User: The target is a bacterial DUF503 domain-containing protein.

Target sequence: MSVSFSEEMNAGICRIKLHLSESQSLKDKRRIVKSIISRLRSQYNISIAEVDDQDLWQLITLGIACVSNQNHHVDETLSKVMSFIAKNYPELEIVDQDVEILSAP

Starting nanobody: QVQLQESGGGLVQPGSSLRLSCAASGFFFEFLSMHWVRQAPGKGPEWVSIIRWEDGSTNYATSVKGRFSISRDNPSKTLYLQMNSLRPEDSAVYYCARGSSLFSVEELMNNSDYRGQGTQVTVSS

Here is the predicted structure of the unmutated complex.
């Protein structure tokens, strides 16, 4: 019996929808979005962007992707991203989330 | 894929207690508020209770306050509803639902990704 190497690429994709009840303008929202994206990129090995609702001043929709050779690392990283947003941006509410973890060659 | 599965319903006499459970999968349970909603035959849906994910705070419909208690266990991804002092008017299908406190009962009930299939509670006199 041969032991297979875990050569599989594991990817996690998460779409997070955030509500900002205190926003008074699109400028205020965009400043918060830039802050979130910048801080998350510096803390975690992820790809992140605002993927919808760019013209809505009380809604933020972020797309996040994470790649690793370990499933637990992908899940753990996405969970830490969620925790970071909750802790550092208490003015935002996480109102929806969609998560998919994929294994690919 | 999001799955919510309610259990623990049944036929009981007035004054009895029941504990409902809801098993959740397919999302990060610990980062989303959870609700119980009920619907009696021929009536519109009625919001029952919420437990917020941020601080674990709870709220209840006036009709059940003091009798019902919502709780959650994040490690097991399970939501609970303890129902005490049951009355015939509590008879309904009870649904577990996920979503923001900003969602109306209609929003929670109209999307199957936000709620389970329900468990029947019947309180007969």
């Amino acid at each position: 019996m041969s032991v297979s190497f875990s050569e599989e690429m594991n990817a996690g994709i998460c779409r997070i929808k955030l509500h900002l009840s205190e926003s008074q303008s699109l400028k205020d929202k965009r400043r918060i979005v830039k802050s979130i994206i910048s801080r998350l990129r510096s803390q975690y090995n992820i790809s992140i962007a605002e993927v919808d609702d760019q013209d809505l001043w009380q809604l933020i929709t972020l797309g996040i992707a994470c790649v690793s050779n370990q499933n637990h690392h992908v899940d753990e990283t996405l969970s830490k991203v969620m925790s970071f947003i909750a802790k550092n941006y208490p003015e935002l509410e996480i109102v929806d989330q969609d998560v998919e973890i994929l294994s690919a060659p | 894929q999001v799955q919510l599965q309610e259990s623990g319903g049944g036929l009981v006499q007035p004054g009895s207690s029941l504990r409902l459970s809801c098993a959740a999968s397919g999302f990060f349970f610990e980062f989303l508020s959870m609700h119980w909603v009920r619907q009696a035959p021929g009536k519109g849906p009625e919001w029952v209770s919420i437990i917020r994910w941020e601080d674990g705070s709870t709220n209840y419909a006036t009709s059940v306050k003091g009798r019902f208690s919502i709780s959650r266990d994040n490690p097991s991804k399970t939501l609970y509803l303890q129902m005490n002092s049951l009355r015939p008017e509590d008879s309904a299908v009870y649904y577990c639902a996920r979503g923001s406190s900003l969602f109306s009962v209609e929003e929670l009930m109209n999307n199957s990704d936000y709620r389970g299939q329900g468990t029947q509670v019947t309180v007969s006199s």

Model: All structures and binding effects here are predictions, not measurements, and may be mistaken.

User: Numbering each chain sequentially, what does D113K in the binder's CDR3 do?

Model: D113K is predicted to be helpful, and this mutant becomes the current lead. Asp113 has no steady contact with the target, whereas Lys113 forms salt bridges with target Asp96 and Asp98. A long, positive side chain probably suits this acidic stretch of strand better than another negative charge.

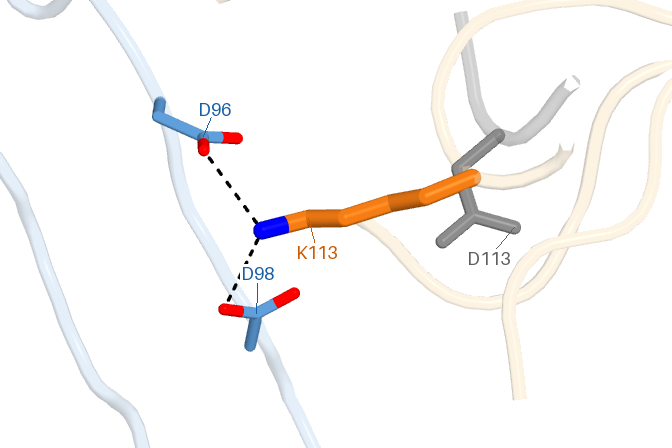
D113K beside target Asp96 and Asp98, with the old side chain in gray, the new one in orange and target residues in blue. The close-ups each come from a single predicted structure, whose polar contacts are dashed; the text follows the consensus of the predictions, so the two can differ.

User: What about S33D in CDR1?

Model: S33D is predicted to be harmless, with no gain, so the current lead stays. Ser33 has no regular partner, while Asp33 sits near the like charge of target Glu93. Binder Glu54 is no longer close to that glutamate, so one repulsion may simply replace another.

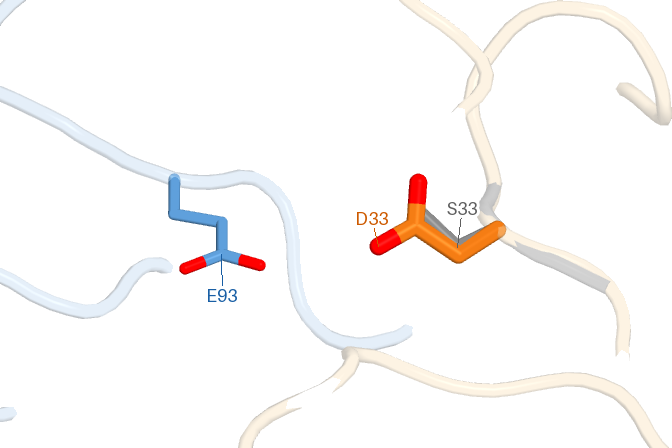
S33D, shown with target Glu93.

User: And L32F, next door?

Model: The prediction is that L32F is harmful, so it is dropped. Leu32 rests against target Val95, but the mutant cannot be placed on the target with confidence. The ring may be too bulky for the spot, though there are no reliable contacts to confirm that.

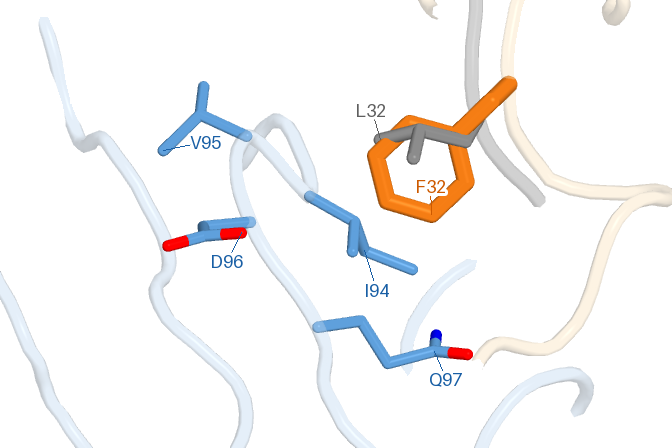
L32F with the target strand from Ile94 to Gln97.

User: How does F31G in CDR1 fare?

Model: F31G is predicted to be very harmful, and Phe31 stays. Its ring lies against target Met82 and Ser83 on the helix and Ile94 on the strand. With glycine, no dependable binding arrangement emerges, plausibly because the nonpolar surface spanning helix and strand is gone.

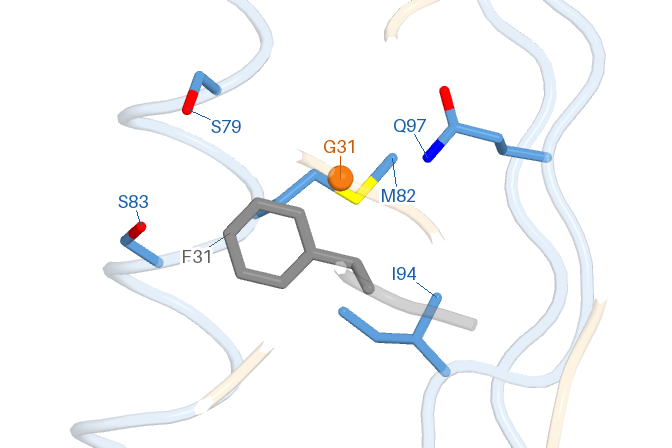
F31G among target Ser79, Met82, Ser83, Ile94 and Gln97.

User: What happens with E54T in CDR2?

Model: E54T is predicted to be very helpful and joins D113K in the current lead. Glu54 holds a negative charge near target Glu93, whereas neutral Thr54 only grazes that residue. Binder Phe103 also gains contact with target Asp96. Since threonine itself touches so little, relief of repulsion is the likely explanation.

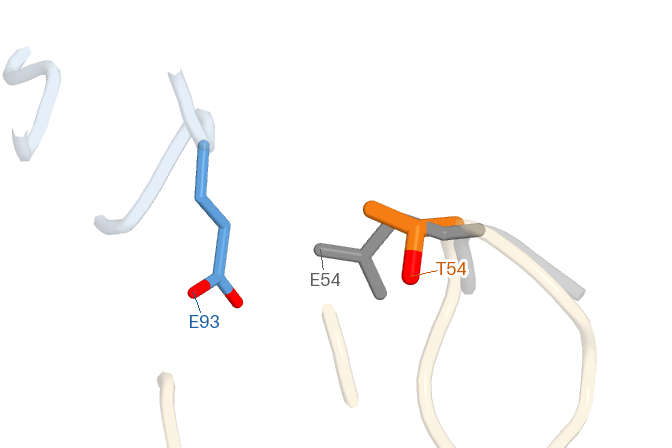
E54T next to target Glu93.

User: What does F31Q do in this background?

Model: It is predicted to be very harmful, leaving the current lead unchanged. Phe31 covers target Met82, Ser83 and Ile94, and the glutamine mutant yields no trustworthy complex. A flexible polar amide appears to be a poor substitute for a ring on this largely nonpolar patch.

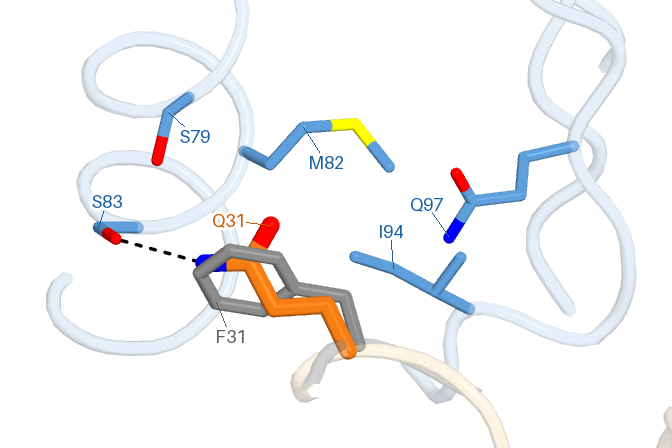
F31Q with target Met82, Ser83, Ile94 and their neighbours.

User: And W53Y in CDR2?

Model: Predicted to be helpful, W53Y is carried into the current lead. Both rings lie against target Glu93 and Ile94 and hydrogen-bond to the Ile94 backbone, though tyrosine gives up the contact with target Ala86. Elsewhere, binder Ser100 gains a hydrogen bond to Glu93, and binder Phe31 leaves Ile94. The smaller ring may let the surrounding loops settle better while preserving the backbone bond.

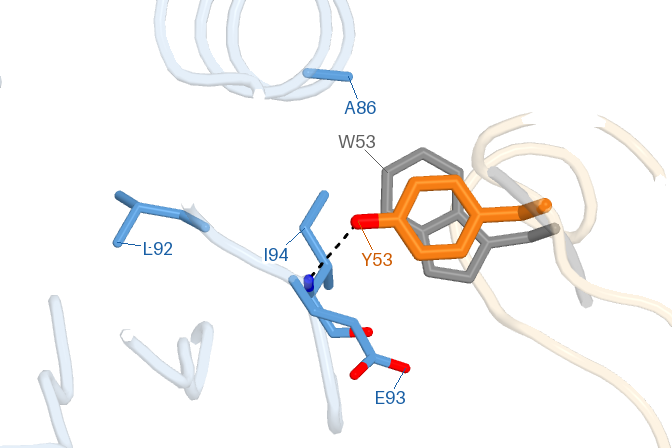
W53Y with target Ala86, Leu92, Glu93 and Ile94.

User: What is the effect of R98Y in CDR3?

Model: R98Y is predicted to be harmful and is not kept. Binder Arg98 makes a salt bridge with target Asp96 and a hydrogen bond to the backbone of target Gln97. Tyrosine touches and hydrogen-bonds to Asp96, but that apparently cannot repay the loss of both the charge pair and the backbone bond.

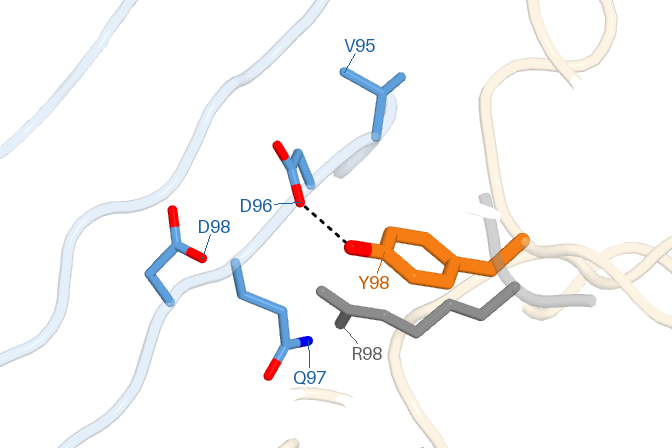
R98Y facing target Val95 through Asp98.

User: How about G99V in the same loop?

Model: The edit is predicted to be harmful, so the binder keeps Gly99. Glycine just brushes target Val95, and valine adds only a faint touch on target Asp96. Binder Leu102 gains contact with Val95, but three binder residues lose target interactions: Phe27 with Gln97, Ser100 with Glu93, and Lys113 with Asp96. A branched side chain may distort a loop shape that glycine allows.

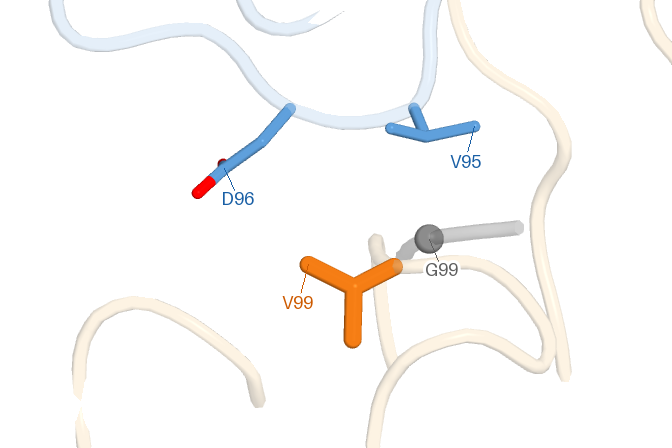
G99V near target Val95 and Asp96.

User: What comes of F103I in CDR3?

Model: F103I is predicted to be harmless but does not displace the current lead. Phe103 now only skims target Val95 and Asp96. Isoleucine settles against Val95, while binder Leu32 loses its contact there and binder Ser100 loses its bond to target Glu93. The gain and losses may cancel.

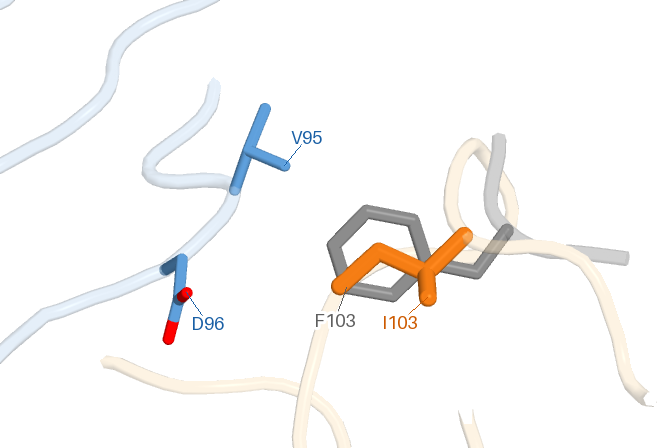
F103I alongside target Val95 and Asp96.

User: And S33G in CDR1?

Model: The predicted effect is neutral, and Ser33 remains. Serine makes glancing contact with target Glu93, and glycine has no lasting contact, which suggests this side chain contributes little. Binder Ser100 loses its hydrogen bond to Glu93 here too, at no evident cost.

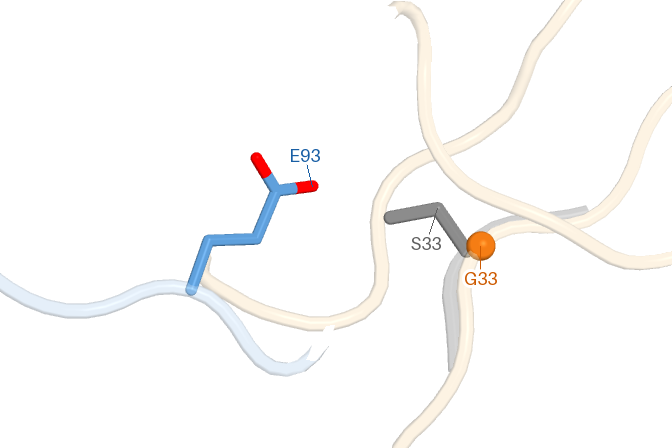
S33G, shown with target Glu93.

User: What does Y53M do in CDR2?

Model: Y53M is predicted to be harmful, so tyrosine stays. Tyr53 presses against target Glu93 and Ile94 and bonds to the Ile94 backbone, whereas methionine scarcely reaches Ile94. Tryptophan and tyrosine both offer a flat ring and a hydrogen-bond donor, and methionine probably suffers for having neither.

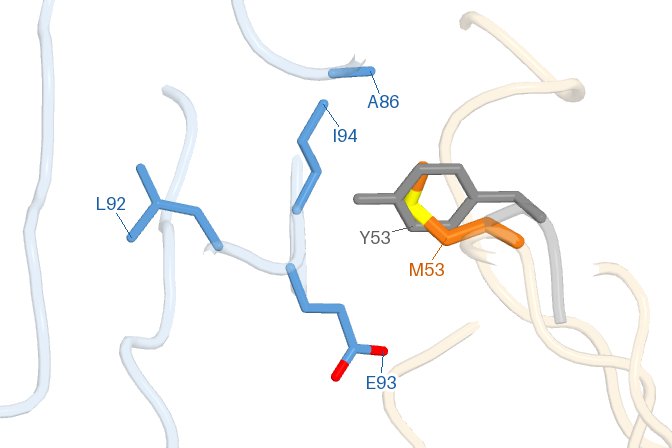
Y53M with target Ala86, Leu92, Glu93 and Ile94.

User: What about F31Q again, now that the binder has Tyr53?

Model: F31Q is still predicted to be harmful, though less severely, and is left out. In the current lead, Phe31 contacts target Met82, Ser83 and Ala86. Gln31 touches target Met82 and Ile94, and its backbone hydrogen-bonds to target Gln97, while binder Phe28 loses contact with target Asp75. Reduced coverage of the helix may outweigh the new bond.

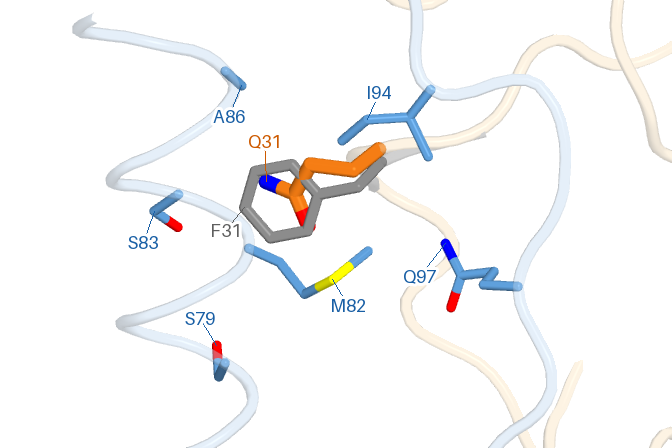
F31Q with target Met82, Ser83, Ala86, Ile94 and Gln97.

User: How does K113R in CDR3 compare?

Model: K113R is predicted to be harmless, with no advantage, so the current lead keeps lysine. Either side chain forms salt bridges with target Asp96 and Asp98. The positive charge seems to matter more than the group carrying it.

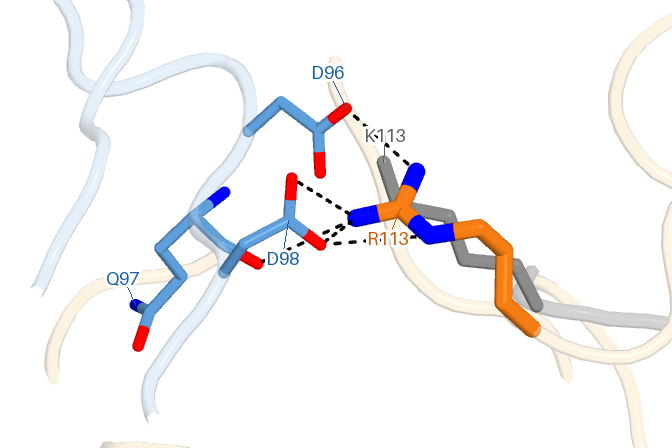
K113R opposite target Asp96, Gln97 and Asp98.

User: And F28Y in CDR1?

Model: This edit is predicted to be neutral and is not adopted. Phe28 nestles among target Asp75, Leu78, Ser79, Met82, Gln97 and Val99, with its backbone bonded to Gln97. Tyrosine keeps all of that and adds hydrogen bonds to the side chain and backbone of Asp75. Those bonds may only offset the cost of taking the hydroxyl out of water.

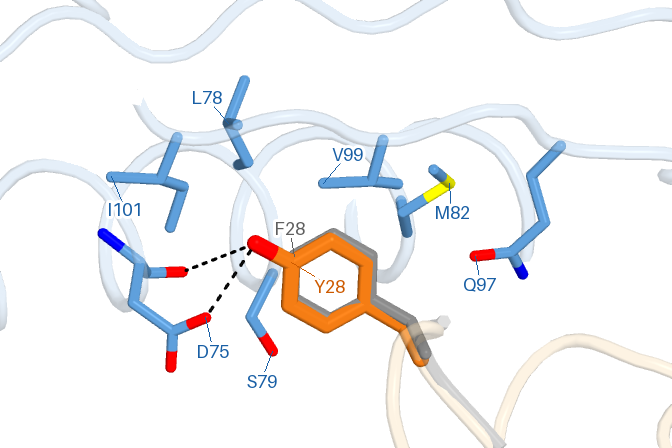
F28Y among target Asp75, Leu78, Ser79, Met82, Gln97 and Val99.

User: What happens with F27S, just before it?

Model: F27S is predicted to be very harmful, and the current lead stands. Phe27 leans on target Gln97, while serine finds no stable partner. Binder Phe28 also loses its packing and backbone bond with Gln97, and binder Leu32 shifts from target Val95 to Gln97. New contacts from binder Gln1 to target Val99 and binder Phe31 to target Ile94 do not compensate. Phe27 may therefore help hold CDR1 in shape.

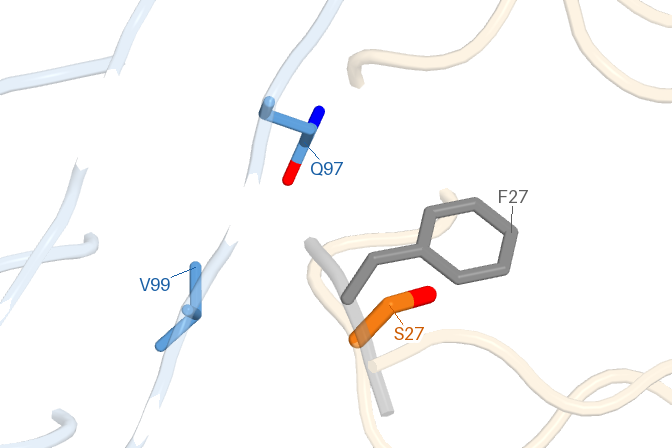
F27S with target Gln97 and Val99.

User: What about F103N in CDR3?

Model: F103N is predicted to be harmless but brings no benefit, so Phe103 stays. Asparagine gives up the light contact with target Val95 and Asp96, consistent with a peripheral position. Binder Phe28 stops packing against target Gln97, and binder Ser100 and Tyr114 lose hydrogen bonds to target Glu93 and Asp96, respectively. The contacts do not explain why these losses cost so little.

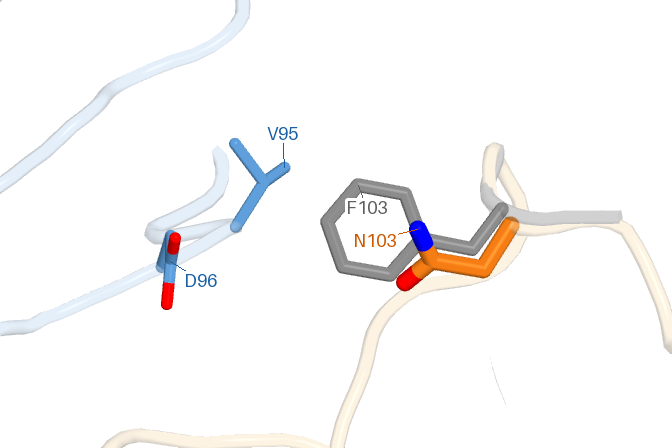
F103N near target Val95 and Asp96.

User: Which design is best overall?

Model: It is E54T+W53Y+D113K, which has a confidently modelled interface and is predicted to bind far better than the start.

Final sequence: QVQLQESGGGLVQPGSSLRLSCAASGFFFEFLSMHWVRQAPGKGPEWVSIIRYTDGSTNYATSVKGRFSISRDNPSKTLYLQMNSLRPEDSAVYYCARGSSLFSVEELMNNSKYRGQGTQVTVSS

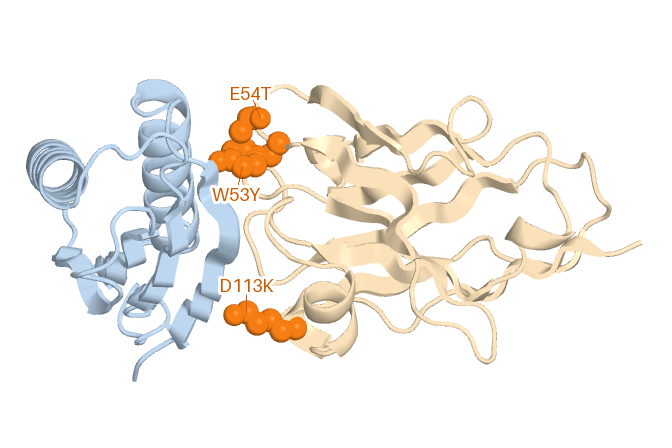
The whole final complex, with the target in pale blue, the binder in pale orange and the side chains changed by W53Y+E54T+D113K as orange spheres.

User: What does this target want from a binder?

Model: The predictions favor nonpolar CDR1 side chains across the target's helix and neighbouring strand. That means phenylalanine or tyrosine at binder position 28 between the two, Phe31 on target Met82, Ser83 and Ala86, Phe27 on target Gln97, and Leu32 on target Val95. In CDR2, they favor Tyr53 bonded to the backbone of target Ile94, and a neutral residue such as Thr54 beside target Glu93. In CDR3, they favor positive charge, with Arg98 paired to target Asp96, and lysine or arginine at 113 reaching target Asp96 and Asp98.

Binder Ser100, Leu102 and Tyr114 add contacts with target Glu93, His19 and Asp96, respectively, though no mutant tests them directly. Binder positions 33 and 103 tolerate the substitutions tried. The predictions argue against acidic residues at binder positions 54 and 113, losing the rings at 27, 31 or 53, replacing Arg98 with tyrosine, and adding bulk at 32 or 99.